# Shaping a minibinder against a DUF7352 protein

The target is a DUF7352 domain-containing protein, possibly just one domain of it: MKTIHKFRLEPGKEPTTLTLKEGYRVVRSEYIVPHKAVYLWVEQPLNVTTPTLERQFRVAHSGEPVPDSYEYLDTALDPFDPEAYHVFAVPVGEESLFNPAGEGASNDTLSRHNWQHTAIS

The starting design is an 88-residue minibinder: SRFWEAADDEELSPEPYVRYYVERKKRQGRRPPGWGSSDAREIRRAARPVRRLLRRLARRRGVSRRDRRRLGEETVEVFRRVVAEILQ

The predicted pose of the binder on its target:
């Protein structure tokens, strides 16, 4: 059993952190005019016992630099204008100092992922 | 398209879309012909991008043809009022 939910991605240089089920799949993005923001549709397992993990996503305008290691996912377009918003996934080993809210607070960005994933890492 | 329609609970109100469009075009210096006109045909033509978008979004949600037409007419009316408000 699985479903699709939408998540707001924050504009700007800092990635957005989402808590997602293992086995999730990014489906697409869209710019939602009333919210002035890009939303990301993500398919997730419905099984309540499926473990979660944290992933970070970055929104960049055309021409805005992003690290070479970031993985391109999709582009959302402004429906009235040629402006484009490109969505990238931050690689697991490079999830950044931009920790939005106390997710396993760690001084080491690499170990934070492993720390939160004790059964797997 | 069908998956996001099922997950989309956003109300389709013309005003936020109209304001966004008008403000964007004003900021860009791209005022379409017919802004501020009293001619109903010119106003409808000027509102076409917003009206088309809202009707398309409504169709994706399964809104009836009659209700999509009504939404389009409401959008034109809101467009006229917002243009008058913002560009004065």
């Amino acid at each position: 059993m699985k479903t699709i939910h939408k998540f707001r991605l924050e504009p700007g240089k800092e990635p957005t952190t989402l808590t997602l089920k293992e086995g999730y799949r990014v489906v697409r993005s869209e710019y939602i005019v009333p919210h002035k923001a890009v939303y990301l549709w993500v398919e997730q397992p419905l099984n309540v016992t499926t473990p979660t993990l944290e992933r970070q996503f970055r929104v960049a305008h055309s021409g805005e630099p992003v690290p070479d290691s970031y993985e391109y996912l999709d582009t959302a377009l402004d429906p009235f204008d040629p402006e484009a918003y490109h969505v990238f996934a931050v690689p697991v080993g490079e999830e950044s100092l931009f920790n939005p809210a106390g997710e396993g607070a760690s001084n080491d960005t690499l170990s934070r992922h492993n720390w939160q994933h004790t059964a797997i890492s | 398209s069908r998956f996001w329609e099922a997950a989309d609970d956003e109300e389709l109100s013309p005003e936020p879309y109209v304001r966004y469009y008008v403000e964007r075009k004003k900021r860009q210096g791209r005022r379409p012909p017919g802004w501020g006109s009293s001619d109903a045909r010119e106003i409808r033509r000027a509102a076409r991008p917003v009206r088309r978008l809202l009707r398309r979004l409504a169709r994706r949600r399964g809104v009836s043809r009659r209700d999509r037409r009504r939404l389009g007419e409401e959008t034109v009316e809101v467009f006229r009022r917002v243009v008058a408000e913002i560009l004065q």

The site combines target strands, a short helix at V33, P34 and H35, and a loop where P79 and F80 sit between the acidic D78 and D81. The starting binder meets it with an N-terminal loop and two helices. All structures and effects on binding here are computed estimates, untested by experiment. Each mutant is built from the best design so far, the incumbent, and compared with it.

## The helices and the target's F80 loop

What does K25Y+V50F+R60K do? It is expected to hurt badly. In the incumbent, K25 on helix 1 grazes target F80, while on helix 2 V50 rests against that ring and R60 pairs with target E30. The mutant cannot be placed reliably on the target. Two larger side chains may crowd F80, but no single mutation can be blamed.

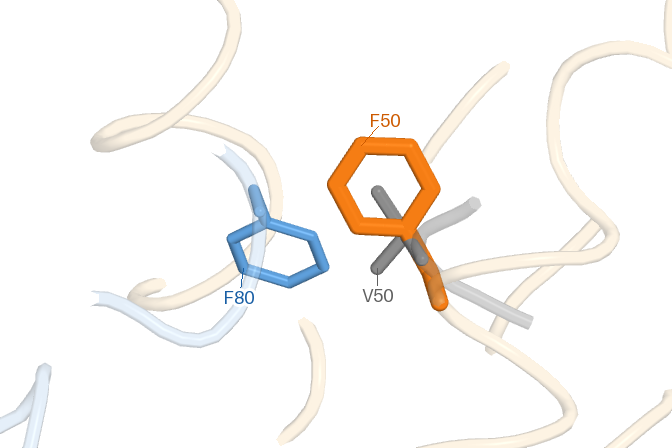
V50F beside target F80, with the old side chain gray, the new one orange and the target blue. Dashes in these pictures mark polar contacts in a single prediction; the text follows the consensus of the predictions, so the two can differ.

How does E10D+Y20F+L57I fare? This too should hurt considerably. Shortening the binder's loop residue E10 costs its hydrogen bond to target H35. On helix 1, F20 keeps most of the tyrosine's packing but lacks the hydroxyl that bonds to target Y31 and D78. Binder R24 also loses its salt bridge to target E83, while position 57 makes no lasting contact either way. The missing polar bonds are a plausible cause.

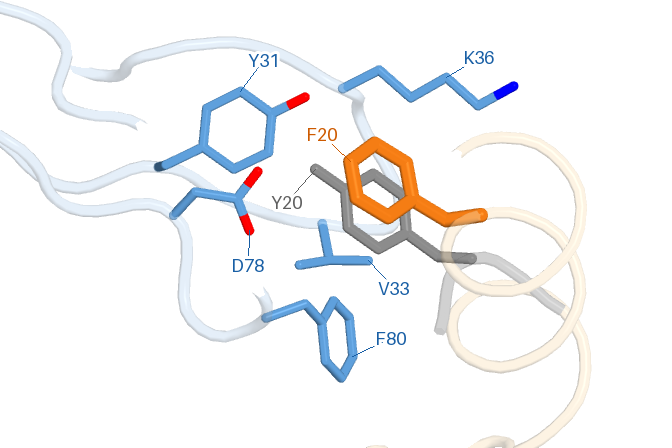
Y20F among target Y31, V33, K36, D78 and F80.

What about P16S+Y17H+L53Y? The combination is expected to help, and it becomes the incumbent. The partners stay the same: on helix 1, S16 meets target P34 and H17 meets V33 and P34, while Y53 on helix 2 covers target P79 and F80. Elsewhere, binder E11 gains a salt bridge to target K6 and contact with I32, though binder E10 and R24 lose their bonds to target H35 and E83. An aromatic ring may suit the proline and phenylalanine surface, but the credit belongs to the set.

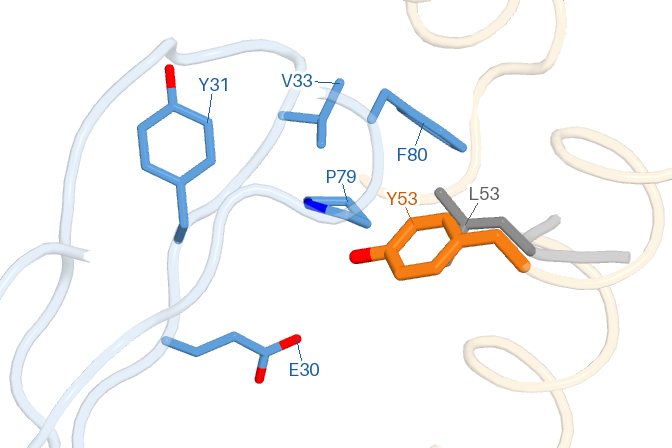
L53Y with target E30, Y31, V33, P79 and F80.

Where does F3W+H17Y+E23R lead? It is predicted to hurt a great deal. Binder F3, in the loop, and E23, on helix 1, only brush target W41 and K36, and their replacements hold no steady contact. Y17 keeps target V33 and P34 and adds F80. These small changes do not explain so large a setback.

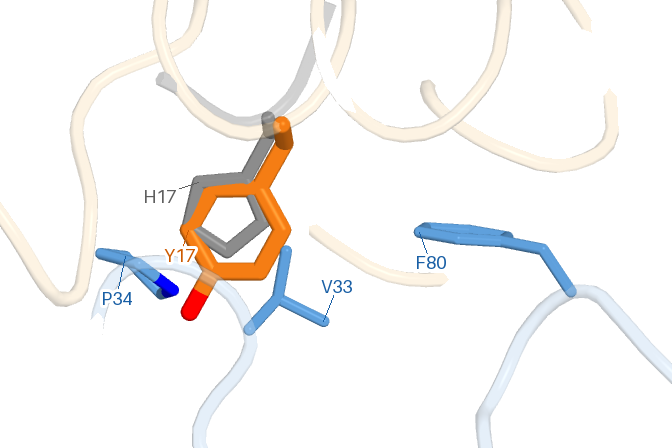
H17Y near target V33, P34 and F80.

## Polar contacts along the helices

What happens with Y21F+R24S+Y53D? Expect it to hurt severely. The incumbent's Y21 and Y53 both lean on target F80, and R24 forms a salt bridge with target D81. No dependable bound arrangement emerges for the mutant. Removing a positive charge and adding a negative one near an acidic loop probably fits poorly, as does losing a ring beside F80.

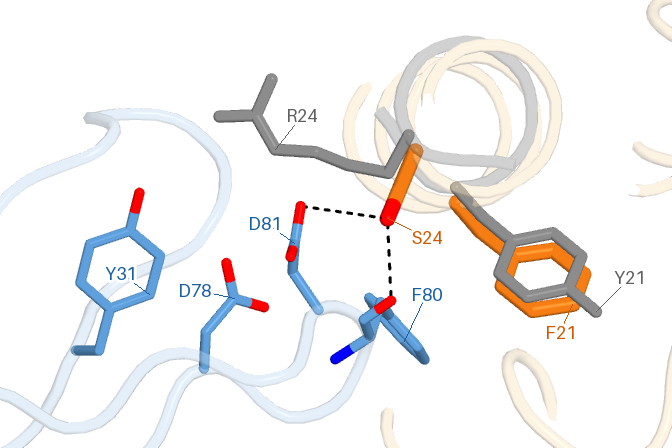
R24S and Y21F with target Y31, D78, F80 and D81.

And F3L+R24Q+R60A? These mutations are expected to hurt. Binder Q24 still touches target D81 but cannot form the salt bridge, A60 gives up target E30, and L3 loses a faint contact with target W41. The lost charge pairs may matter, though their effects are not separated here.

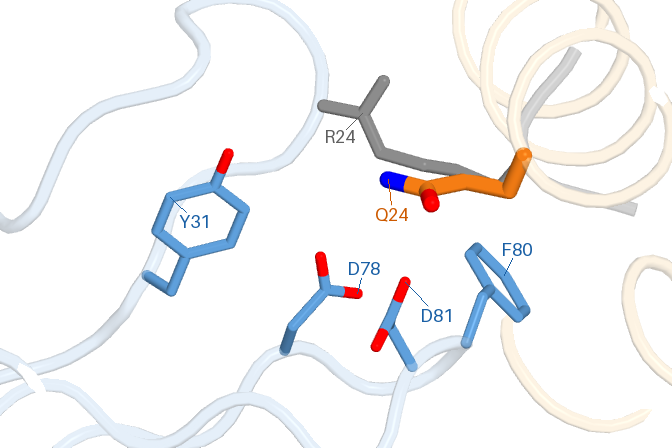
R24Q beside target Y31, D78, F80 and D81.

How about Y20N+Y21L+R60Q? The prediction is that it hurts heavily. Binder Y20 normally nestles among target Y31, V33, K36, D78 and F80, with Y21 also against F80 and R60 paired with target E30. The mutant's position is uncertain, perhaps because asparagine and leucine cannot fill the space of two aromatic rings.

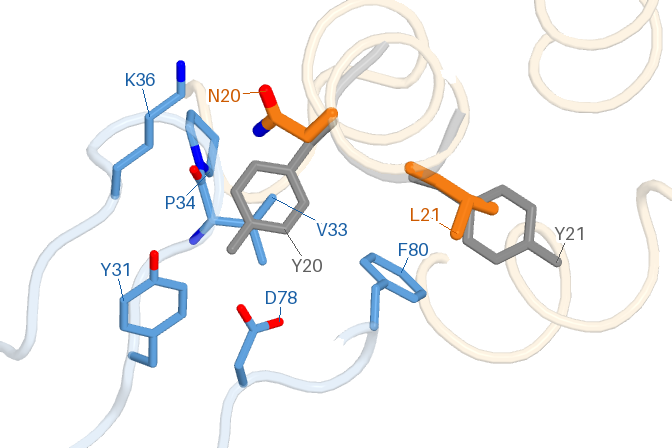
Y20N and Y21L laid onto the earlier design's pose, with target Y31, V33, P34, K36, D78 and F80.

What does R60D do alone? It is expected to make little difference, so the incumbent stays. Binder R60 pairs with target E30 but also lies near the positively charged target R28. D60 engages neither, and the binder's neighboring R61 takes over the salt bridge, which may explain the tolerance.

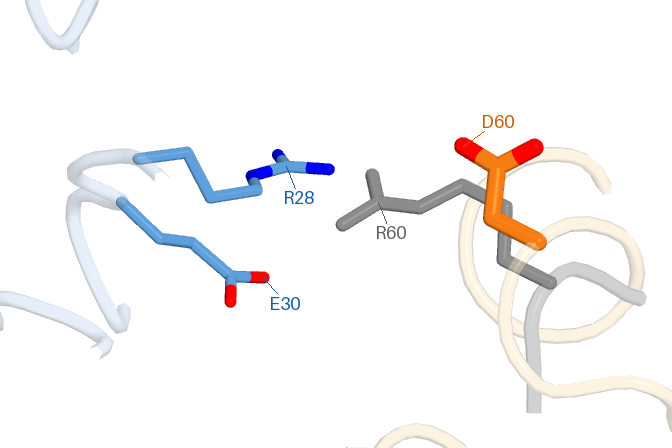
R60D with target R28 and E30.

And Y20F alone? It should hurt sharply. The mutation removes only the hydroxyl that bonds to target Y31 and D78, yet the binder no longer has a convincing placement. This suggests that those hydrogen bonds anchor helix 1, consistent with both earlier mutants that replace Y20.

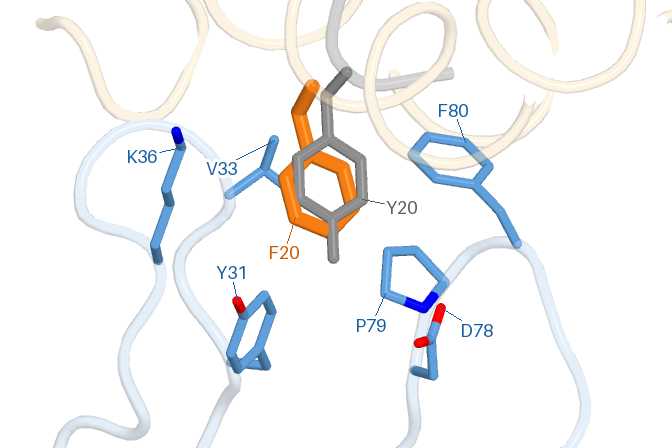
Y20F with target Y31, V33, K36, D78, P79 and F80.

## The N-terminal loop and helix 1

What comes of F3Q? It is expected to help, and is carried forward in the new incumbent. Where F3 only skims target W41, Q3 lies against target F7 and L18 and hydrogen bonds to the backbone of T17 and T19. Binder W4 now rests on target H5 and F7, and binder E5 bonds backbone to backbone with target K6. Glutamine's amide can both donate and accept hydrogen bonds, which probably helps seat the loop along these strands.

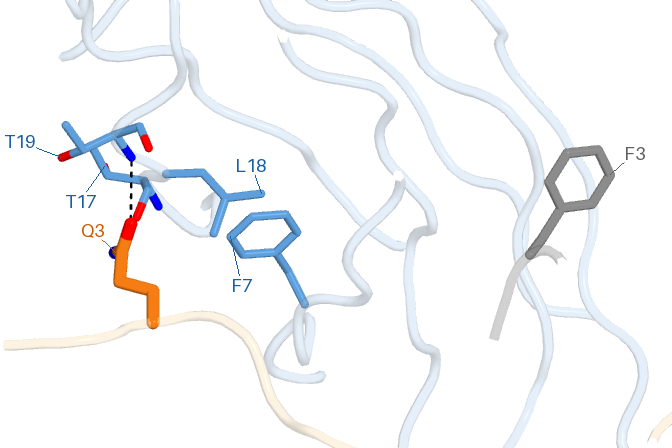
F3Q, with the old binder laid onto the new pose, beside target F7, T17, L18 and T19.

How does Q3D compare? It is predicted to hurt greatly. Binder D3 finds no stable partner, W4 leaves target H5 and F7, and E5 loses its backbone pairing with target K6. Aspartate is shorter, charged and lacks the amide donor, so it likely cannot reproduce glutamine's bonds.

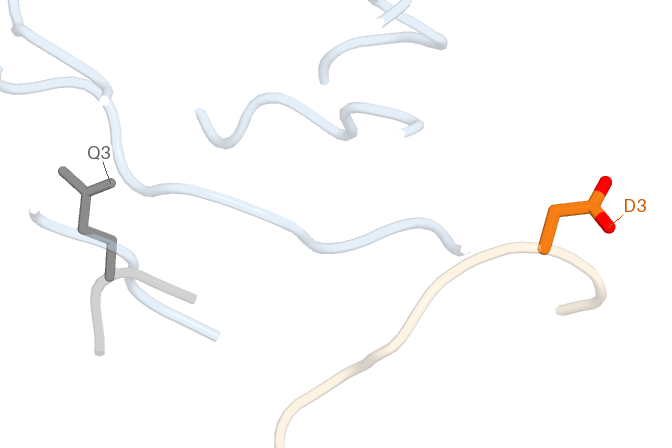
Q3D, with the old binder laid onto the new pose and no target residue drawn.

What follows from W4H+H17K+R24Y? It should hurt substantially. These mutations replace the binder's large ring on target H5 and F7, its ring on V33 and P34, and the arginine now paired with target D78. With no trustworthy model of the bound mutant, any of them could be responsible.

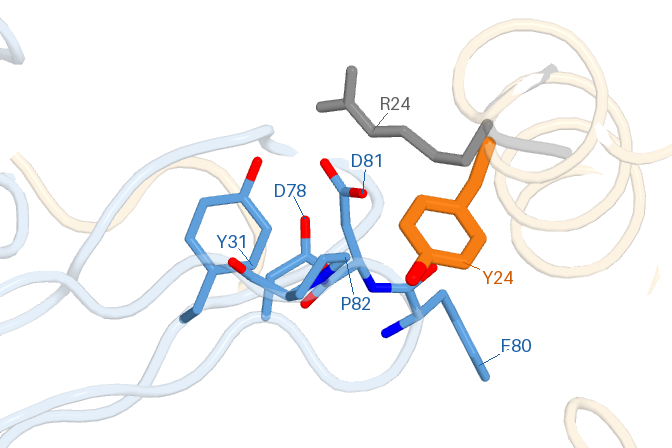
R24Y laid onto the earlier design's pose, with target Y31, D78, F80, D81 and P82.

What about A6F? This single mutation is expected to hurt badly. The backbone of binder A6 hydrogen bonds to target K6, whereas F6 has no persistent contact. Binder Q3 also loses target F7, T17 and L18. The seated loop may have no room for a bulky ring here.

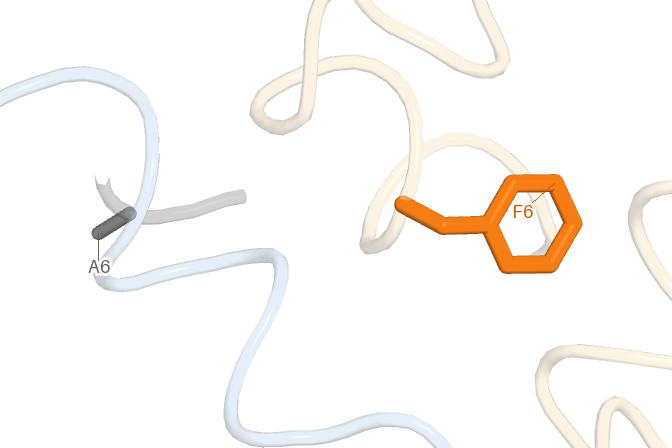
A6F, with the old binder laid onto the new pose and no target residue drawn.

How does R24A fare? It is expected to hurt. Binder A24 touches target F80 and D81, but the salt bridge to D78 is gone, and a new bond from binder Q28 to the backbone of target F80 apparently does not compensate. Binder Q3 also slips off target F7, T17 and L18, so the cost may extend beyond the lost charge.

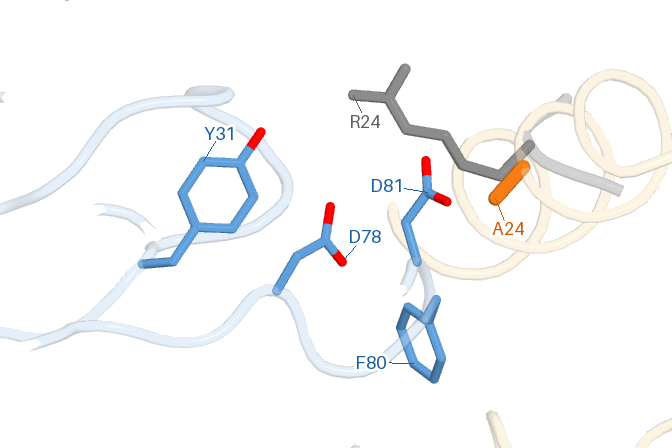
R24A with target Y31, D78, F80 and D81.

What is the effect of E5G+E11M+R60K? Together they should hurt severely. Binder G5 loses the glutamate's bonds to target K6 and Y39. M11 keeps target I32 but cannot pair with K6, and K60 misses target E30. Binder E10 regains target H35, yet Q3 again loses most of its partners. Glycine's flexibility and the missing charges may loosen the loop.

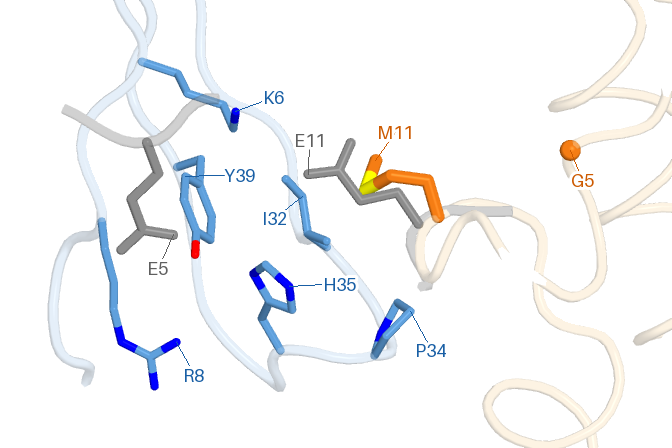
E11M and E5G with target K6, R8, I32, P34, H35 and Y39.

And Q3F+S16P+H17Y? Restoring these starting residues is predicted to hurt a great deal. Binder positions 16 and 17 keep their partners on the target's short helix, but F3 makes no lasting contact and E5 loses its bonds to target K6 and Y39. The contacts point toward position 3, although this mutant does not isolate it.

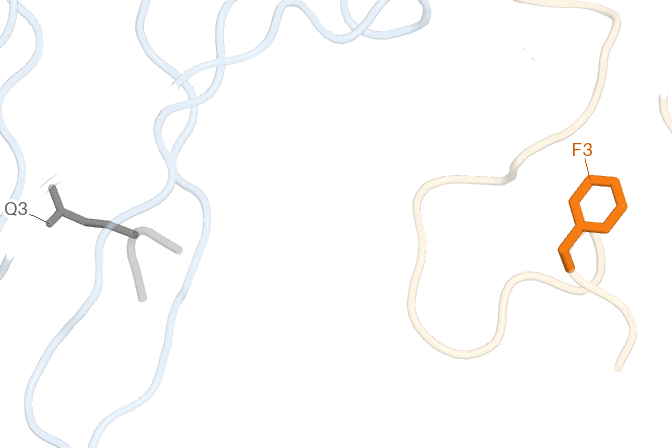
Q3F, with the old binder laid onto the new pose and no target residue drawn.

## The whole interface

The best design carries F3Q+P16S+Y17H+L53Y and is predicted to bind far better than the start: SRQWEAADDEELSPESHVRYYVERKKRQGRRPPGWGSSDAREIRRAARPVRRYLRRLARRRGVSRRDRRRLGEETVEVFRRVVAEILQ

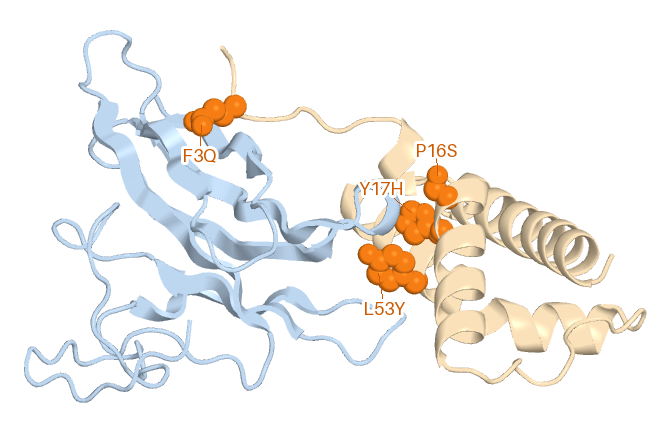
The final complex, with the target pale blue, the binder pale orange and side chains that differ from the start as orange spheres.

The predictions favor a binder that holds both the target's F80 loop and its strands. On helix 1, that means tyrosine at 20, bonding to target Y31 and D78, and arginine at 24, facing target D78 and D81. Binder Y21, V50 and Y53 supply nonpolar surface around target F80, although Y53 is supported only together with S16 and H17.

In the binder's loop, the models favor glutamine at 3 for the target's backbone and a small residue at 6. W4, E5 and E11 appear useful, but are only changed alongside other mutations. Position 60 tolerates aspartate, with R61 available to stand in. The changes to avoid are removing the hydroxyl at 20 or the charge at 24, placing phenylalanine or aspartate at 3, and adding a bulky ring at 6.